An arginine on one strand of the YcfA-like protein was the most distinctive residue of the target site, held in the starting model among acidic and aromatic side chains of an antibody Fv. Every structure and binding effect described here came from computed complexes, and none was measured.

Target sequence: MSNIPAVTGKKMISALKKAGFIVARVKGSHHFLIHSDGRRTVIPVHGKETIGKGLFAQILRDCELTVNEFIDLL

Starting Fv: VH: QVQLVQSGAEVKKPGASVKVSCKASGYNFRNFAVHWVRQAPGQGLEWMGWIVALFNRTNYAQKVQGRVTMTADTSTSTAYMDLRSLRSDDTAVYYCARLDFFIHEDVWGQGTTVTVSS VL: DIVMTQTPLSLSVTPGQPASISCKSSQSVVAIDGYHYLYWYLQKPGQPPQLLIYEASNRASGVPDRFSGSGSGTDFTLKISRVEAEDVGIYYCMQSVYSRFTFGQGTKVEIK

Binder residues carry the prefix H: (heavy chain) or L: (light chain), target residues carry none, and numbering is sequential along each chain. The arginine, Arg25, formed salt bridges with L:Asp33 and L:Glu55, while Arg40 was hydrogen-bonded to the backbone of CDR-L3. The heavy chain gripped the stretch from His35 to Asp37 and extended CDR-H2 toward Ala19, Leu65 and Leu73. Each mutant was built on, and compared with, the best design up to that point, termed the baseline.

The predicted effect of H:Leu54→Ile, in CDR-H2, was that binding became neither stronger nor weaker. Both isomers packed against Ala19 on a target helix, suggesting that this hydrophobic contact was indifferent to where the side chain branched. Leucine was retained.

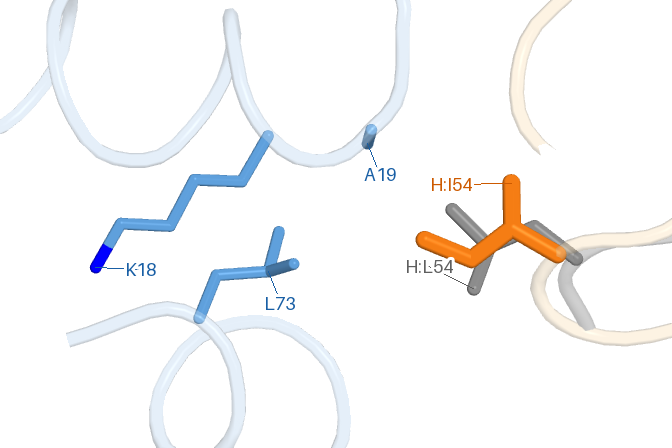
H:Leu54→Ile near Lys18, Ala19 and Leu73, with the old side chain in gray, the new one in orange and target residues in blue. Only one of the repeated predictions is pictured each time, with dashes for its possible hydrogen bonds; the text counts only contacts that most of the models share.

For H:Arg57→Lys, also in CDR-H2, the predicted effect on binding was favorable. The arginine had formed a salt bridge with Glu64 but lay close to the like charge of Arg39. Lysine kept the hydrogen bond to the Glu64 backbone, paired with Glu69 instead and no longer approached Arg39, which plausibly relieved repulsion. This mutant became the baseline.

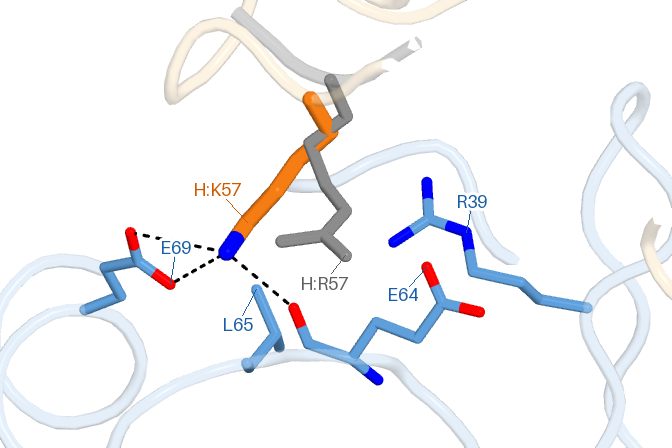
H:Arg57→Lys with Arg39, Glu64, Leu65 and Glu69.

Against the target, L:Asp33→Asn together with L:Ser99→Lys made for a far worse predicted binder. In CDR-L1, asparagine stayed against Phe32 but traded packing on Arg25 for a backbone hydrogen bond. In CDR-L3, lysine gained a salt bridge with Glu64 and lay against Gly38 and Arg39. Removing a negative charge near one arginine or adding a positive charge near another could each have been costly, and neither change was kept.

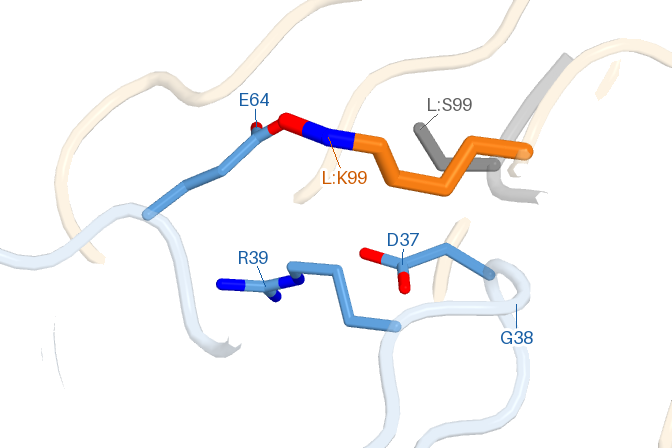
L:Ser99→Lys with Asp37, Gly38, Arg39 and Glu64.

Introducing H:Ala33→Val into CDR-H1 sharply decreased the computed affinity. Alanine had rested against Asp37 with a backbone hydrogen bond to Ser36. Valine touched both residues but lost that bond, and the contacts of H:Phe32 with Ser36 and H:Val52 with His35 also disappeared. The branched side chain was probably too bulky to let the target loop seat closely, and alanine stayed.

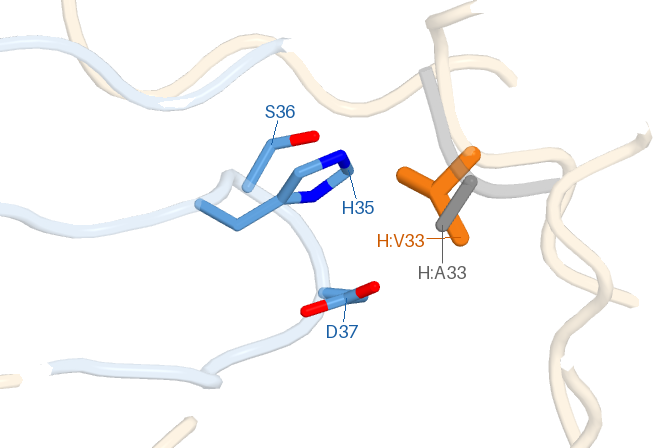
H:Ala33→Val beside His35, Ser36 and Asp37.

Our calculations indicated that L:Ala31→Glu, in CDR-L1, disfavored complex formation. Where alanine had only grazed Arg40, glutamate formed a salt bridge with it. Elsewhere, H:Phe102 and L:Tyr35 gained contact with Ile34, but H:Asn31 lost Gly20 and H:Phe101 lost Ser36. The new ion pair may have come at the price of a shifted interface, and the change was dropped.

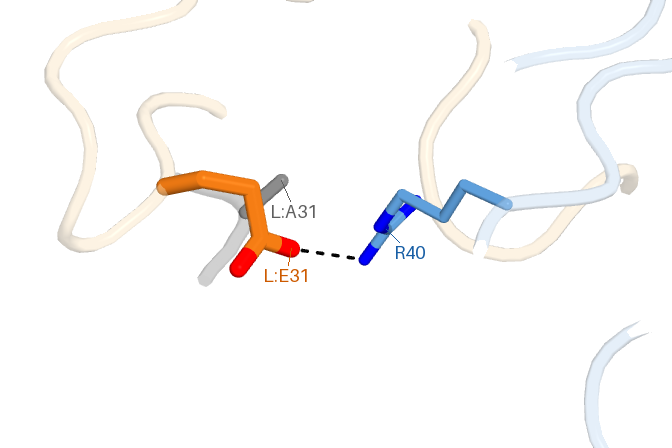
L:Ala31→Glu beside Arg40.

The effect of H:Phe55→Val, in CDR-H2, was predicted to be much weaker binding. The phenyl ring had covered Leu65, Glu69 and Leu73, whereas the mutant could not be placed reliably on the target. Valine was presumably too short to span this largely hydrophobic patch, and the baseline stood.

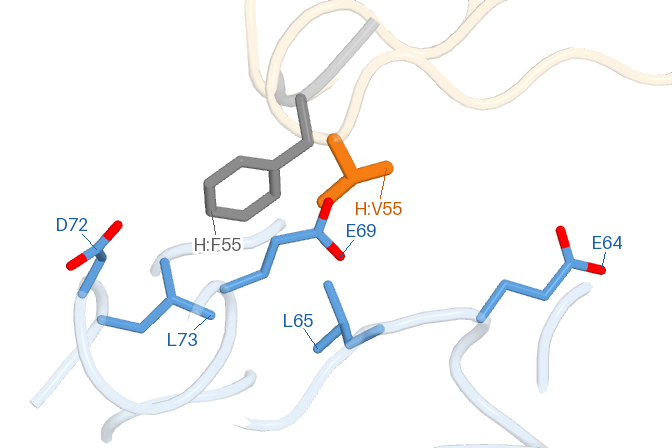
H:Phe55→Val with Leu65, Glu69, Leu73 and their neighbors.

For H:Leu99→Phe, in CDR-H3, the computed effect on binding was neutral. Either side chain merely brushed Ser36, so the larger ring apparently found no additional target surface. The mutant was not adopted.

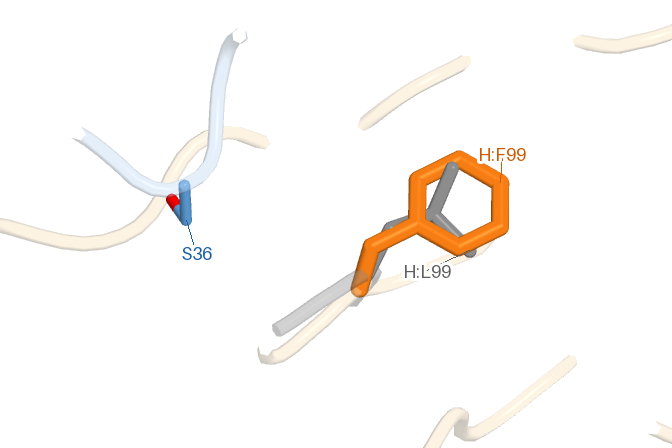
H:Leu99→Phe near Ser36.

Combining H:Trp50→Arg with H:Phe55→Arg made for a far worse modelled binder. The tryptophan had packed against Asp37 and Arg39 and donated a hydrogen bond to the Asp37 backbone, while the phenylalanine had covered the leucine patch. No dependable binding mode emerged for the mutant, which was discarded. Lost aromatic packing in CDR-H2 and added positive charge near Arg39 were both plausible causes.

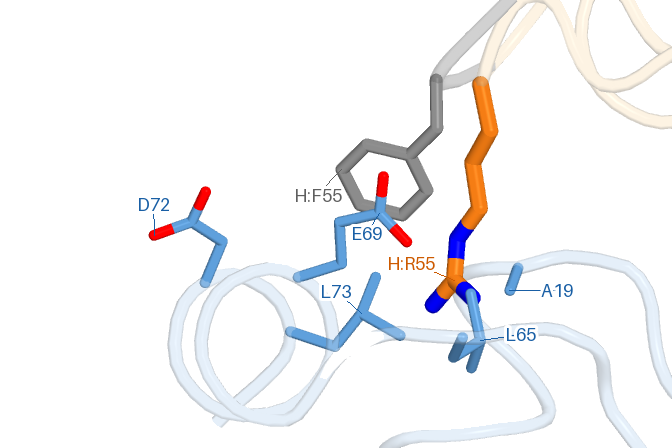
H:Phe55→Arg, laid onto the baseline pose, with Ala19, Leu65, Glu69, Asp72 and Leu73.

Introducing H:Phe55→Thr and L:Ser96→Arg greatly decreased the predicted affinity. In CDR-L3, arginine preserved the backbone hydrogen bond to Arg40, but the threonine made no lasting contact with the target. Given the valine result, loss of the ring was probably sufficient, although a further cost from placing arginine near Arg40 could not be excluded. Neither change was retained.

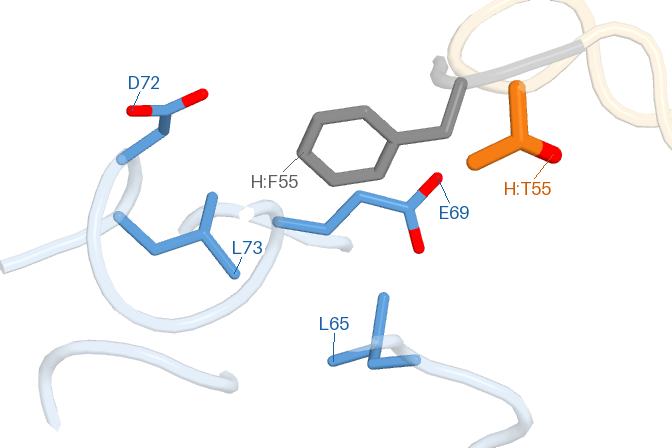
H:Phe55→Thr with Leu65, Glu69, Asp72 and Leu73.

Our calculations indicated that L:Ser96→Ala with L:Tyr98→Thr favored complex formation. Alanine kept the hydrogen bond to Arg40, as expected of an interaction made through the backbone. Threonine lightly touched Gly38 and Arg40, where tyrosine had made no consistent contact. These small differences did not explain the gain or assign it to either change. Both entered the baseline.

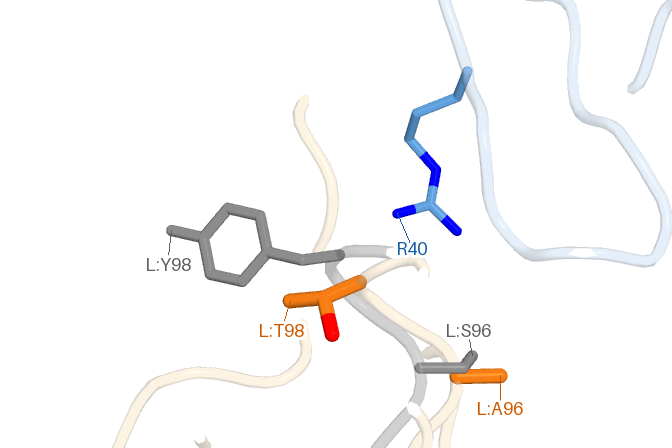
L:Ser96→Ala and L:Tyr98→Thr with Arg40.

The modelled effect of H:Phe102→Met with L:Gly34→Tyr was that binding stayed about the same. In CDR-H3, methionine took over the packing against Ile22, consistent with a contact that needed hydrophobicity more than a ring. In CDR-L1, tyrosine only skimmed Lys27, as glycine had. The pair was set aside.

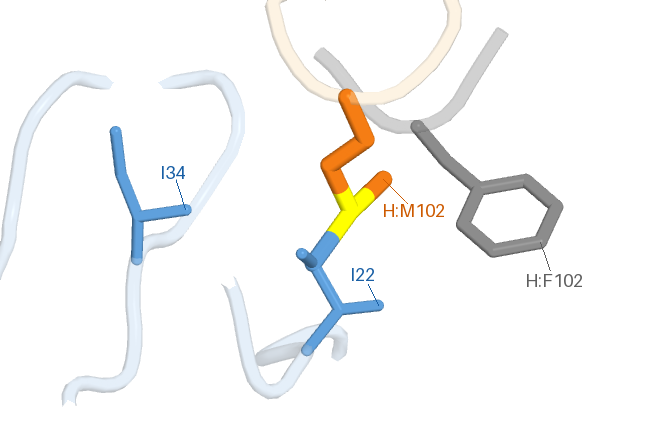
H:Phe102→Met with Ile22 and Ile34.

For H:Asn31→Ile, in CDR-H1, the predicted effect on binding was favorable. Isoleucine gave up the hydrogen bond from asparagine to the Lys18 backbone, but kept the packing against Ala19 and Gly20 and its own backbone bond to His35. A nonpolar side chain probably suited this small flat surface better, since an amide must shed water to bind there. The change was carried forward.

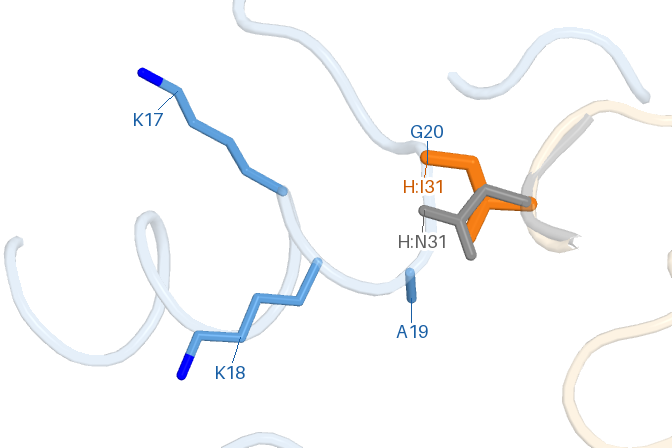
H:Asn31→Ile with Lys17, Lys18, Ala19 and Gly20.

Against the target, L:Ile32→Pro with L:Ser99→Thr made for an essentially unchanged binder in the predictions. Proline kept contact with Phe32 but lost Val42. Nearby, L:Asp33 exchanged its Arg25 salt bridge and its backbone bond to Lys27 for a backbone bond to Arg25, and L:Tyr37 lost its hydrogen bond to that arginine. Threonine added packing on Arg39 to that on Gly38. Gains and losses may have cancelled, and the baseline was unaltered.

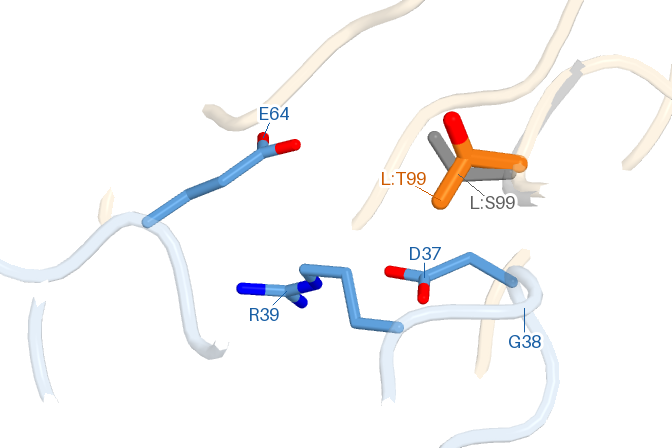
L:Ser99→Thr with Asp37, Gly38, Arg39 and Glu64.

Introducing L:Phe101→Ile into CDR-L3 decreased the expected affinity. The ring had lain against Asp37 and Gly38, whereas isoleucine held no stable contact. H:Val52 also parted from Asp37, and H:Phe101 from Ile34. The phenylalanine, which was kept, seemed to help hold the target loop against the heavy chain.

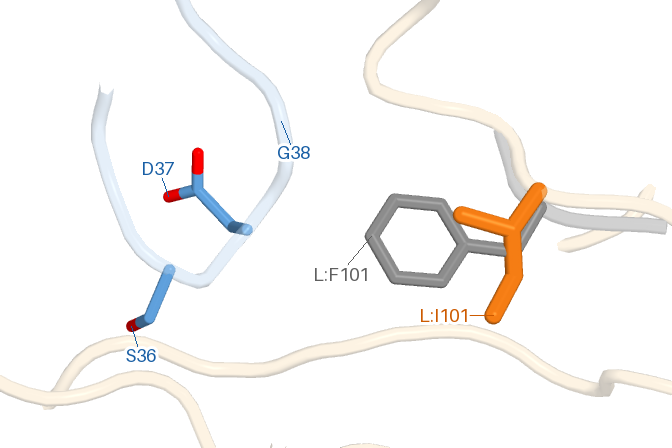
L:Phe101→Ile with Ser36, Asp37 and Gly38.

Our calculations indicated that H:Phe101→Leu, in CDR-H3, was neutral toward complex formation. Packing on Ile34 and Ser36 dwindled to glancing contact, while H:Val52 lost Asp37 and L:Phe101 lost Gly38. The contacts did not reveal why these losses were tolerated. The change was not taken up.

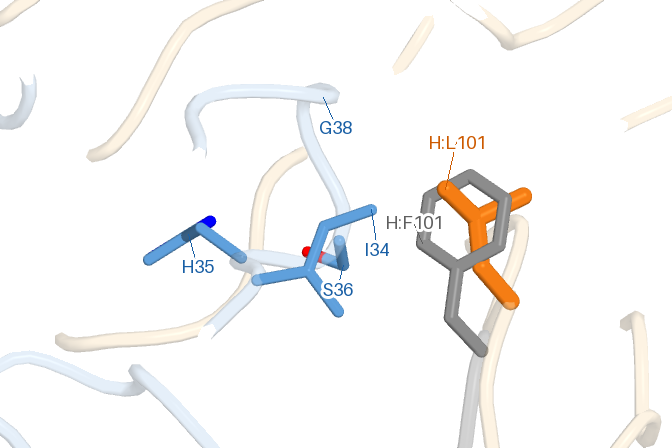
H:Phe101→Leu with Ile34, His35, Ser36 and Gly38.

The effect of H:Leu99→Phe with L:Ser99→Thr was predicted to be stronger binding. Phenylalanine still only brushed Ser36, threonine again reached Arg39 as well as Gly38, and H:Ala33 gained packing on Ser36, suggesting a snugger fit around the loop. The heavy-chain change had been neutral alone on an earlier baseline, and the light-chain change had been neutral in company with L:Ile32→Pro, so neither could be credited individually. Both were kept.

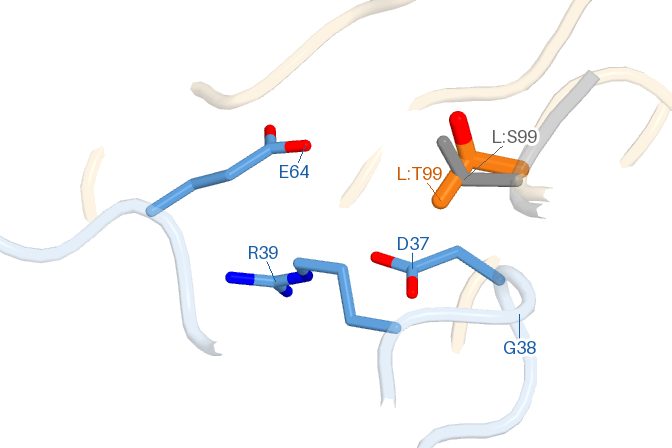
L:Ser99→Thr beside Asp37, Gly38, Arg39 and Glu64.

This mutant was the best design overall, combining H:Asn31→Ile, H:Arg57→Lys, H:Leu99→Phe, L:Ser96→Ala, L:Tyr98→Thr and L:Ser99→Thr. It was predicted to bind far better than the starting Fv, and its interface was modelled with confidence.

Final Fv: VH: QVQLVQSGAEVKKPGASVKVSCKASGYNFRIFAVHWVRQAPGQGLEWMGWIVALFNKTNYAQKVQGRVTMTADTSTSTAYMDLRSLRSDDTAVYYCARFDFFIHEDVWGQGTTVTVSS VL: DIVMTQTPLSLSVTPGQPASISCKSSQSVVAIDGYHYLYWYLQKPGQPPQLLIYEASNRASGVPDRFSGSGSGTDFTLKISRVEAEDVGIYYCMQAVTTRFTFGQGTKVEIK

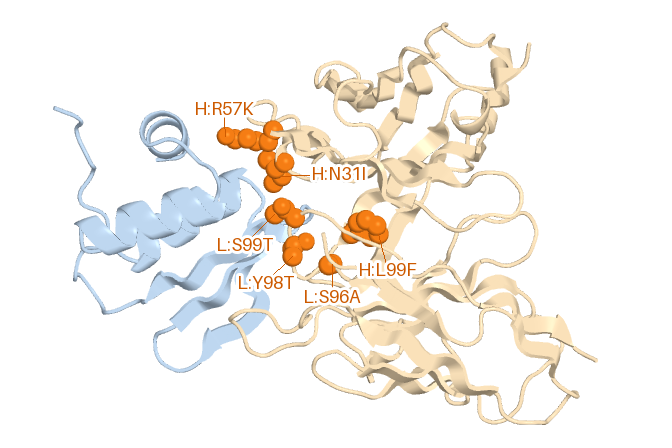
The final complex, with the target in pale blue, the binder in pale orange and side chains that differ from the start as orange spheres.

Taken together, the predictions favored a close fit around the segment from His35 to Arg40, with a small alanine at H:33 and an aromatic ring at L:101, and a phenylalanine at H:55 over Leu65 and Leu73. They preferred nonpolar isoleucine at H:31, against Ala19 and Gly20, and lysine at H:57, paired with Glu69 and clear of Arg39. Compact residues at L:96, L:98 and L:99 and phenylalanine at H:99 were favored, though only within paired changes. The best model also kept H:Trp50 on Asp37 and the acidic L:Asp33 and L:Glu55 around Arg25, none of which was varied alone. Hydrophobic substitutions were tolerated at H:54, H:101 and, in a double mutant, H:102.

The predictions argued against added bulk at H:33, removal of the rings at H:55 or L:101 and, less certainly, added positive charge near the target's arginines. A new salt bridge was not enough to justify a change, since the mutants carrying L:Glu31 and L:Lys99 each gained one and were nonetheless predicted to bind more weakly.